Biochemist: What surface does this antibody Fv cover on its target, a crAss001_48 related protein from Vibrio?

Target: MRNEPDYLIRMEQEQEELQEKIQKLEAFAYHNSKFLTLPLVEQLHLSMQLGHMRAYASVLHARIIDKRIKLGGGCSKFDNDE

Starting Fv: VH: EVQLVESGGGLVQPGGSLRLSCAASGFTFDFDGIHWVRQAPGKGLEWVAVIIVWLDITAYADSVKGRFTISADTSKNTAYLQMNSLRAEDTAVYYCARDDIFDPSTSDYWGQGTLVTVSS VL: DIQMTQSPSSLSASVGDRVTITCRASQDIGILLAWYQQKPGKAPKLLIYSADKLQSGVPSRFSGSGSGTDFTLTISSLQPEDFATYYCQQDMSLRDTFGQGTKVEIK

Backbone model:
């Protein structure tokens, strides 16, 4: 884990940054009164943007897990003795 | 340490233009709101404009809409107020102020202000 | 826009007096109201946020109250350093409008 490939480290950093943006936009859109004072078109676009960010984060998460399985598992094995 | 420093004020003729800068140090303002607030001599505080930087959401006071433009450059950690078609009533000290739109209890930092004088 | 109206415009009081400043919003802003203190030649300083919450480093003689449209800033025992102009500001909309200010002078 500590010695992961550079590409996986970058993917994980991207996921962390994306999740922070998602949390901030959720807080703004769902809990901040200033959101409701924007023009309705802006409110719609930000809500749509949030939806797409969540979808991207979901796929990026799945890809990170797949990369880790392939690194940690090497060859899939059912050898019960080590 | 967190600081905001305004610059770009000065004397300008009516109809002229001026660009104010608000340089931030000690924090990055990617998620912050940055406001411009002005105060005419002997008068009260007047809110002028805001940008929510990373969402590029802006709003303006009716008195300046169409003449002033707020922007930010995150690579320079600096916000700007472009002021066009200046009038005598725009004469004021201009402050920039940080606003954490997610937590009103956090740092409410103001610069020391920059004077804009619009006079023939 | 949300209009903020302060009362009084100015007042004179003695050291030790209880001072009350009011602020009225043109529409319901819940508790999204801040109070600022400004001394001559200085930038404003936040005293109270969310109507009644004291900012860190602000003396406890300052207090805020109210919700909806009517808000009050109280200085329980006026001190010489409290000579200043006080502003309310609504925090409900992006257009963070201020009241016109209340100047506090010592007799």
């Amino acid at each position: 884990m500590r010695n992961e490939p550079d590409y996986l480290i970058r993917m994980e950093q991207e996921q962390e940054e994306l999740q922070e943006k998602i949390q901030k936009l959720e807080a703004f859109a769902y809990h901040n009164s200033k959101f409701l004072t924007l023009p309705l078109v802006e409110q719609l676009h930000l809500s749509m943007q949030l939806g797409h960010m969540r979808a991207y984060a979901s796929v990026l998460h799945a890809r990170i897990i797949d990369k880790r399985i392939k690194l940690g598992g090497g060859c899939s094995k059912f050898d019960n003795d080590e | 340490e967190v600081q905001l420093v305004e610059s770009g004020g000065g004397l300008v003729q009516p109809g002229g233009s001026l660009r104010l800068s608000c340089a931030a140090s000690g924090f990055t303002f990617d998620f912050d709101g940055i406001h411009w607030v002005r105060q005419a001599p002997g008068k009260g505080l007047e809110w002028v404009a805001v940008i929510i930087v990373w969402l590029d959401i802006t709003a303006y006071a009716d008195s300046v809409k169409g003449r002033f433009t707020i922007s930010a450059d995150t690579s320079k950690n600096t916000a700007y107020l472009q002021m066009n078609s200046l009038r005598a009533e725009d004469t004021a000290v201009y402050y920039c102020a940080r606003d954490d739109i997610f937590d009103p209890s956090t740092s409410d930092y103001w610069g020391q202000g920059t004077l804009v004088t619009v006079s023939s | 826009d949300i209009q903020m109206t302060q009362s009084p415009s100015s007042l004179s009081a003695s050291v030790g007096d209880r001072v009350t400043i009011t602020c009225r919003a043109s529409q319901d802003i819940g508790i999204l109201l801040a109070w600022y203190q400004q001394k001559p030649g200085k930038a404003p300083k936040l005293l109270i946020y969310s109507a009644d919450k004291l900012q860190s480093g602000v003396p406890s003689r300052f207090s805020g109250s109210g919700s909806g449209t009517d808000f009050t800033l109280t200085i329980s025992s006026l001190q010489p350093e409290d000579f200043a102009t006080y502003y309310c500001q609504q925090d409900m909309s992006l257009r963070d409008t201020f009241g016109q200010g209340t100047k506090v002078e010592i007799k």

Structural biologist: A largely helical patch. The heavy chain lies over K21, K24, L25 and F28, the light chain meets S33 and T37, and both reach K34 and L38. Target residues have no prefix, while H: and L: mark the antibody chains, each numbered sequentially. All structures and outcomes here are computed predictions, unverified by measurement.

Biochemist: In the model, does H:L55G/H:F102Y tighten or loosen the complex?

Structural biologist: It loosens it greatly. H:L55 originally rests against L25 and F28, and H:F102 against K24, A27 and F28. The mutant cannot be placed reliably, but tyrosine keeps the ring while glycine removes a hydrophobic side chain, making glycine the likelier culprit.

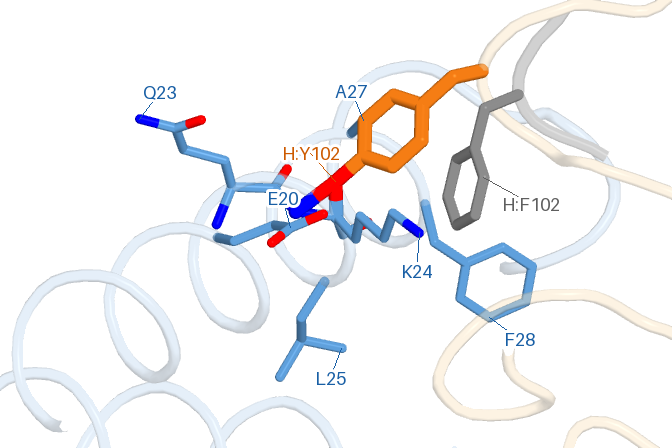
H:F102Y near K24, A27 and F28, with the old side chain gray, the new one orange and target residues blue. Here and below, any dashes link polar atoms that lie close in one sampled model; the discussion ignores those that don't recur across predictions.

Biochemist: Does H:F102Y/L:S93Y/L:L94R leave predicted binding unchanged?

Structural biologist: No, it goes down. In the parent sequence, L:S93 touches T37, and L:L94 lies against K34 and L38. The new arrangement is uncertain, though arginine might put an unwelcome positive charge beside K34.

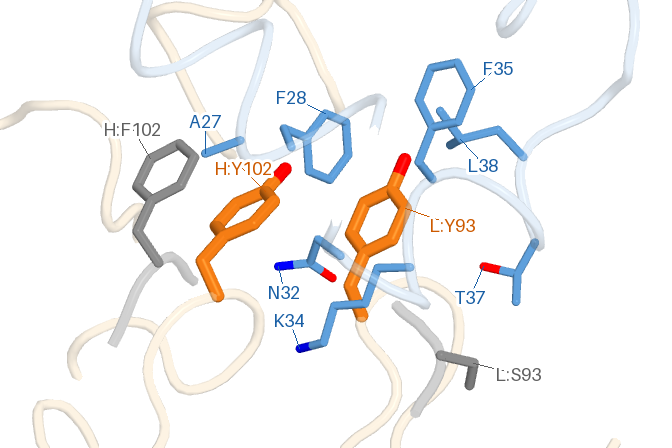
H:F102Y/L:S93Y laid onto the earlier design's pose, near F28, K34 and T37.

Biochemist: Is H:D99E/L:S93R predicted to be the better binder?

Structural biologist: No, far worse, with no dependable pose. H:D99 forms a salt bridge with K34, which glutamate could preserve. Replacing the small serine beside T37 with a long, positive arginine seems more disruptive.

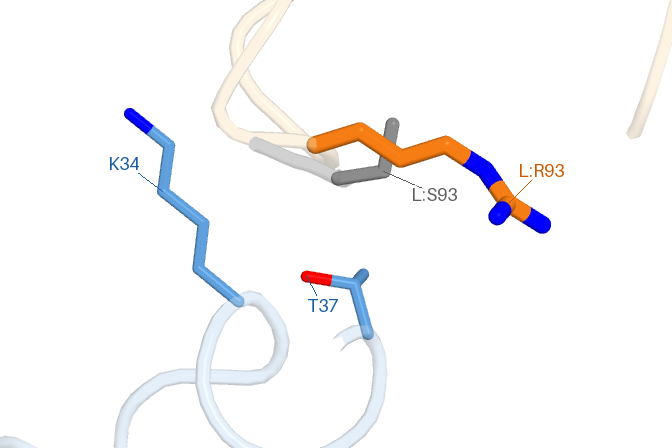
L:S93R near K34 and T37.

Biochemist: Is H:I57Y/H:F102S/L:S93T expected to bind more strongly or weakly than the parent sequence?

Structural biologist: More weakly. It alters contacts with L38 and T37 and removes the ring beside F28. That ring could matter, but the mutant's placement is too uncertain to assign blame.

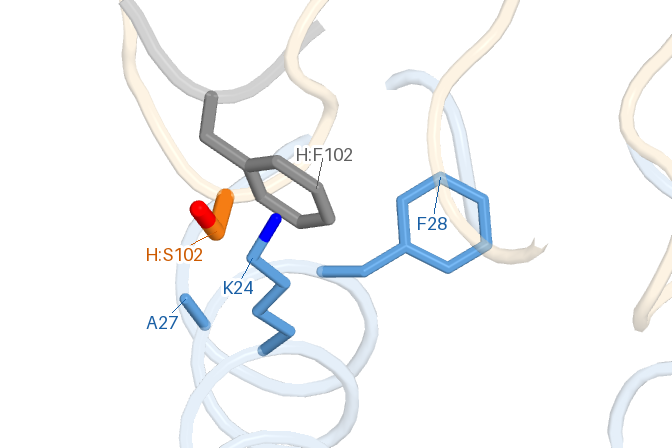
H:F102S near K24, A27 and F28.

Biochemist: Does L:D91T/L:M92Y tighten or loosen the modelled complex?

Structural biologist: It tightens it, and becomes the parent sequence. L:T91 gives up a salt bridge to K34 and only grazes the target. L:Y92 keeps methionine's contact and backbone hydrogen bond with S33, reaches T37, and bonds backbone to backbone with K34. L:L94 also gains a backbone hydrogen bond to T37. A better seated loop may outweigh the lost charge pair.

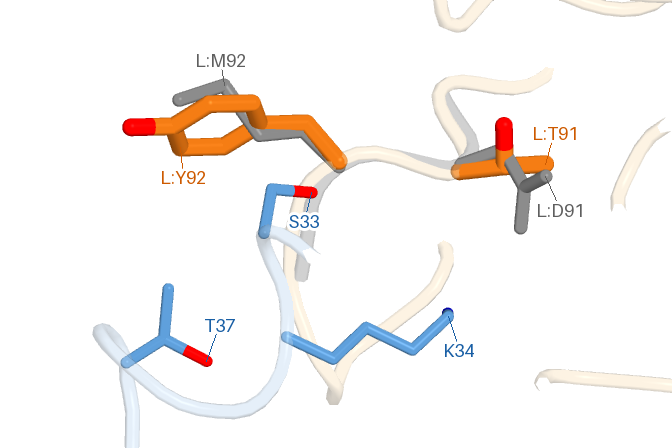
L:M92Y/L:D91T near S33, K34 and T37.

Biochemist: Is computed binding unchanged by H:D99E/H:F102Y/L:L94I?

Structural biologist: No, it goes up, and these mutations carry forward. H:E99 retains the K34 salt bridge, H:Y102 covers the same residues as phenylalanine, and L:I94 touches K34 while keeping the T37 bond. H:I101 and L:S93 lose their K34 contacts, so the gain is hard to explain. Both heavy-chain mutations appeared in weaker mutants, which suggests their companions caused those losses.

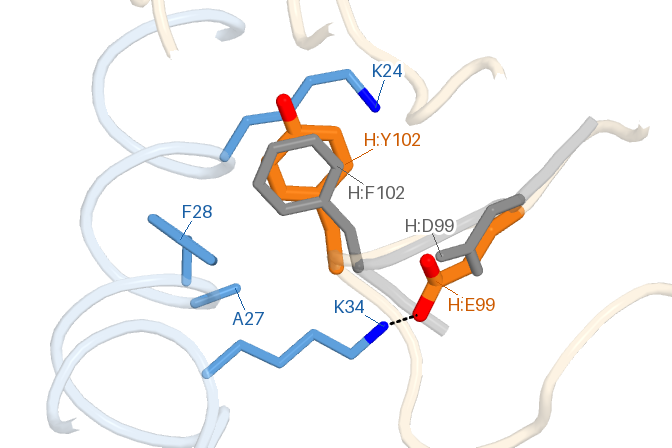
H:F102Y/H:D99E near K24, A27, F28 and K34.

Biochemist: Does the model make H:F31L/H:L55I/H:I57L/L:T91L the better binder?

Structural biologist: No, a worse one. H:L31 keeps the contacts with E20, K21 and K24, H:I55 trades L25 for L46, and H:L57 adds E42. L:L91 and L:S93 gain backbone hydrogen bonds with K34, and H:D32 a salt bridge with K24, but H:Y102 leaves F28. Perhaps the new polar contacts cannot repay poorer packing around L25 and F28.

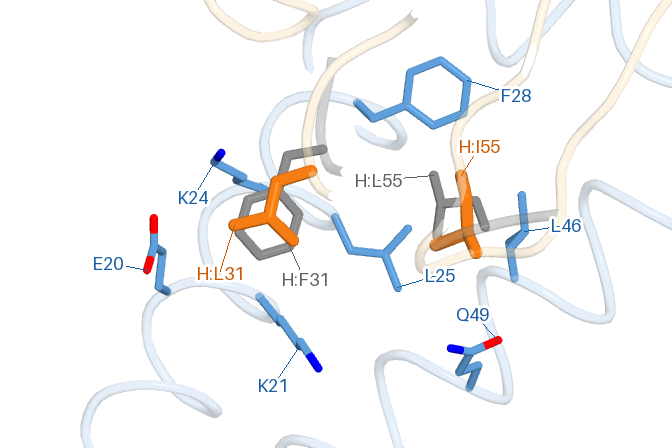
H:F31L/H:L55I near K21, K24, L25, F28 and L46.

Biochemist: Is H:F29L/H:I101V/L:I31N predicted to be stronger or weaker than the parent sequence?

Structural biologist: Stronger, so it takes over. The smaller H:V101 preserves the F28 contact and the backbone hydrogen bond to N32. The other two positions make no lasting contact before or after, and H:F31 loses E20. The contacts don't explain this gain.

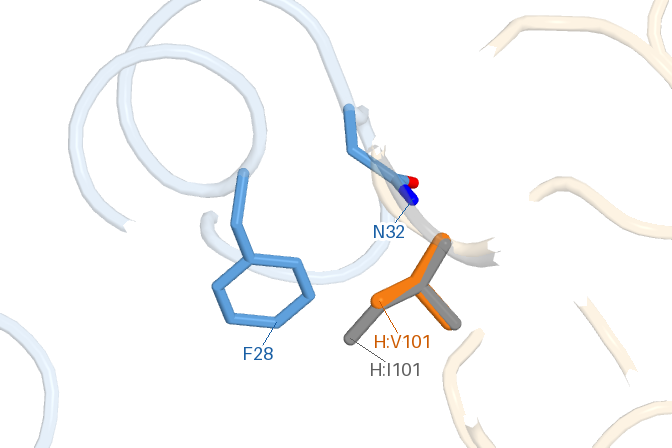
H:I101V near F28 and N32.

Biochemist: In the model, does H:I52F/L:Y92A tighten or loosen the complex?

Structural biologist: It loosens it sharply, leaving no trustworthy pose. H:I52 sits against F28, where phenylalanine might be too bulky, and alanine removes the ring covering S33 and T37. Either could be responsible.

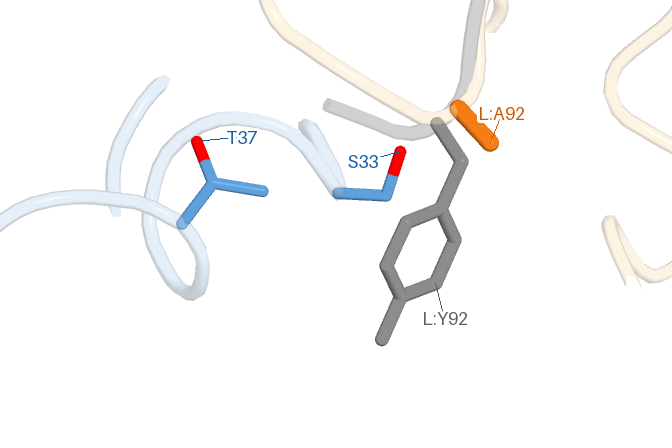
L:Y92A near S33 and T37.

Biochemist: Does H:Y102F/L:Y92M leave expected binding unchanged?

Structural biologist: No, it drops steeply with these starting residues restored. H:F102 keeps K24 and A27 but loses F28. L:M92 retains only its backbone hydrogen bond to S33, losing the K34 bond and the packing against S33 and T37. That supports a role for the ring there, although both reversions may contribute.

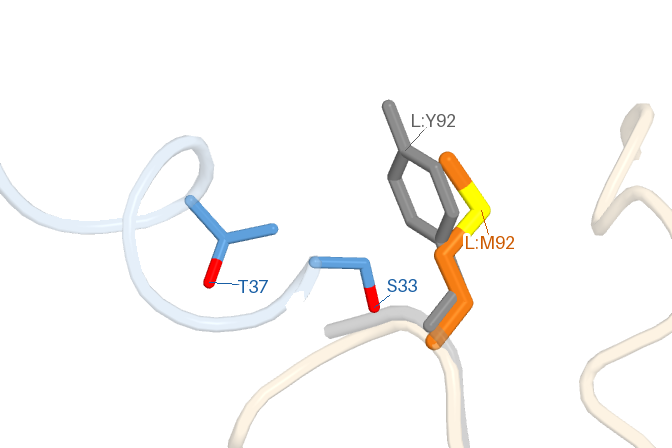
L:Y92M near S33 and T37.

Biochemist: Is H:F31Y/H:Y102V/L:I94L/L:D96E the better binder in the predictions?

Structural biologist: No, much worse. H:Y31 adds E20, L:E96 preserves the K34 salt bridge, and L:T91 gains a backbone hydrogen bond to K34. However, H:V102 loses F28 and merely brushes K24 and A27, L:L94 loses T37 and L38, and L:Y92 loses its K34 bond. Valine is probably too short to replace the ring, and the light-chain loop seems less well seated.

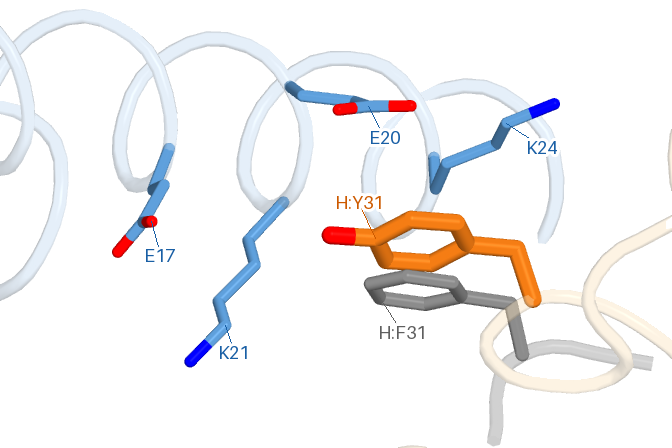
H:F31Y near E20, K21 and K24.

Biochemist: Is H:G33A/H:S105D/L:L32A/L:Q55E modelled as stronger or weaker than the parent sequence?

Structural biologist: Stronger, and all four mutations are kept. L:A32 skims S33 as leucine did, and the others have no persistent contact before or after. Yet L:T91 and L:S93 gain backbone hydrogen bonds to K34, and L:S93 settles against T37. The benefit may come indirectly, through loop positioning.

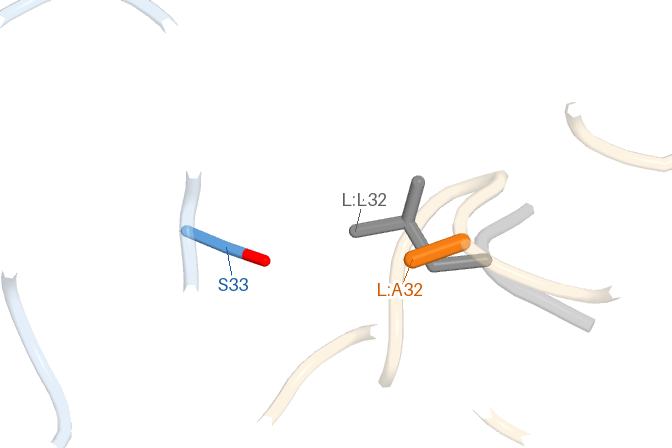
L:L32A near S33.

Biochemist: Does H:F31M/H:W54S/H:Y102L tighten or loosen the computed complex?

Structural biologist: It loosens it greatly. H:M31 shifts from K21 toward L25 and F28, H:S54 abandons tryptophan's contacts with K21 and L25, and H:L102 trades F28 for A27. L:I94 also loses its T37 bond. Broad rings probably cover leucine and the lysines' hydrocarbon stems better than these replacements do.

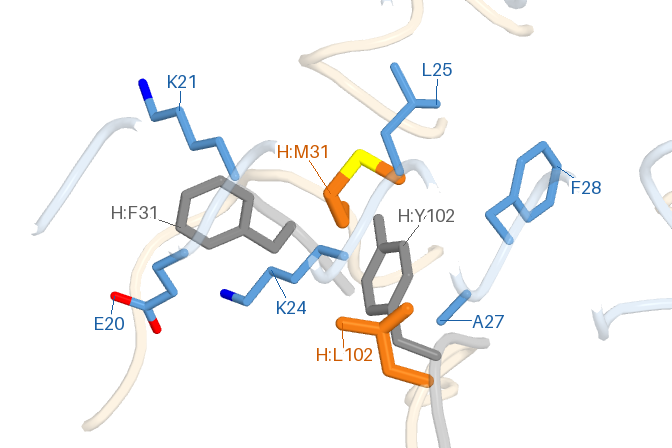
H:F31M/H:Y102L near K21, K24, L25, A27 and F28.

Biochemist: Does predicted binding stay unchanged with H:F31L/H:I57F/L:T91F?

Structural biologist: No, it falls a long way, and the model cannot settle on a pose. The mutant removes the ring against K21 and K24, and adds rings where H:I57 meets F28 and L38 and where L:T91 bonds to K34. Lost coverage and crowding are both plausible.

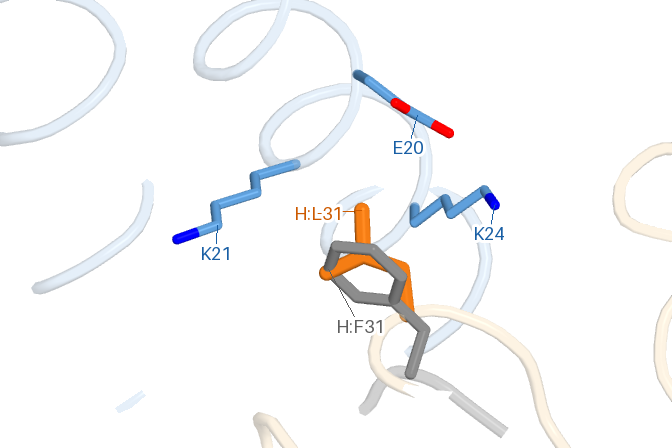
H:F31L near E20, K21 and K24.

Biochemist: Is H:V53A/H:D56G expected to be the better binder?

Structural biologist: Yes, and it becomes the parent sequence. Neither original residue holds a contact, H:A53 makes none, and H:G56 only just reaches E42. Removing an acid near E42 might ease repulsion, or the smaller residues might relax the loop, but the contacts establish neither.

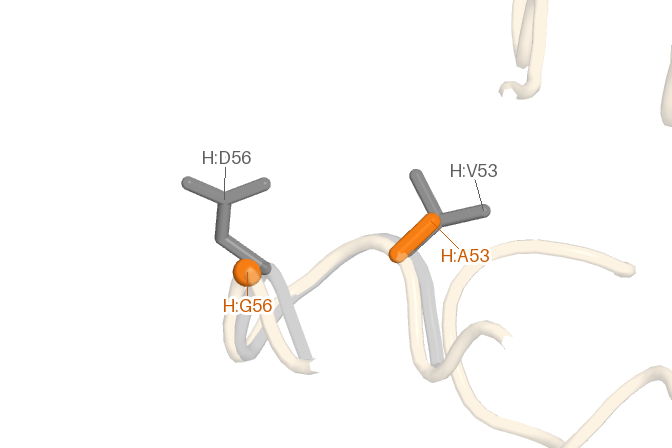
H:D56G/H:V53A, with no target residue close enough to be drawn.

Biochemist: Is L:T91D/L:Y92F predicted to be stronger or weaker than the parent sequence?

Structural biologist: Neither, about on par, so it is not adopted. L:D91 exchanges a backbone hydrogen bond with K34 for a salt bridge, and L:F92 reproduces tyrosine's contacts with S33, K34 and T37. This suggests that the ring matters more than its hydroxyl.

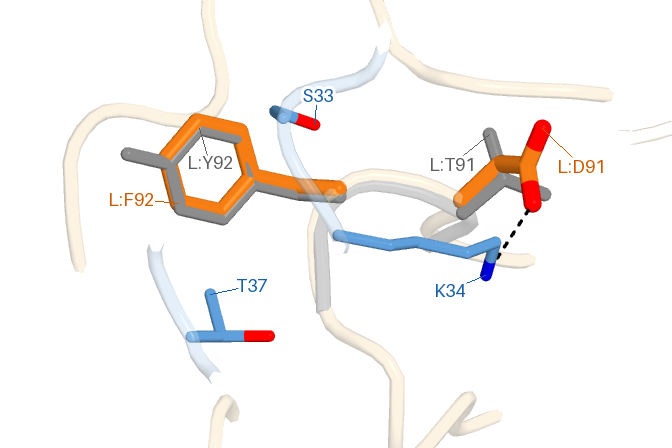
L:Y92F/L:T91D near S33, K34 and T37.

Biochemist: Which design comes out best overall?

Structural biologist: The parent sequence that incorporates H:V53A/H:D56G. It has a confidently modelled interface and is predicted to bind far better than the start.

Final Fv: VH: EVQLVESGGGLVQPGGSLRLSCAASGFTLDFDAIHWVRQAPGKGLEWVAVIIAWLGITAYADSVKGRFTISADTSKNTAYLQMNSLRAEDTAVYYCAREDVYDPDTSDYWGQGTLVTVSS VL: DIQMTQSPSSLSASVGDRVTITCRASQDIGNALAWYQQKPGKAPKLLIYSADKLESGVPSRFSGSGSGTDFTLTISSLQPEDFATYYCQQTYSIRDTFGQGTKVEIK

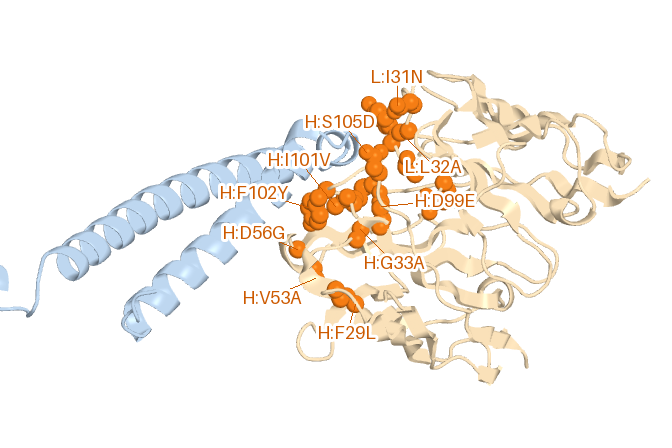
The final complex, with the target pale blue, the binder pale orange and side chains differing from the start as orange spheres.

Biochemist: So what does this target want from a binder?

Structural biologist: The predictions favor hydrophobic coverage of one helix and polar contacts around K34, though every mutant combines mutations, so individual preferences are inferred. Aromatic H:F31, H:W54 and H:Y102 cover the face formed by K21, K24, L25 and F28, while aliphatic H:I52, H:L55, H:I57 and H:V101 surround F28. Acids at H:99 and L:96 pair with K34, and a further acid at L:91 seems optional. The light chain does best with tyrosine or phenylalanine at L:92, serine at L:93 and isoleucine at L:94, in a loop that makes backbone hydrogen bonds to S33, K34 and T37.

The predictions argue against replacing those rings with nonaromatic side chains, stripping H:L55 to glycine, adding rings at H:52, H:57, L:91 or L:93, and placing arginine near K34.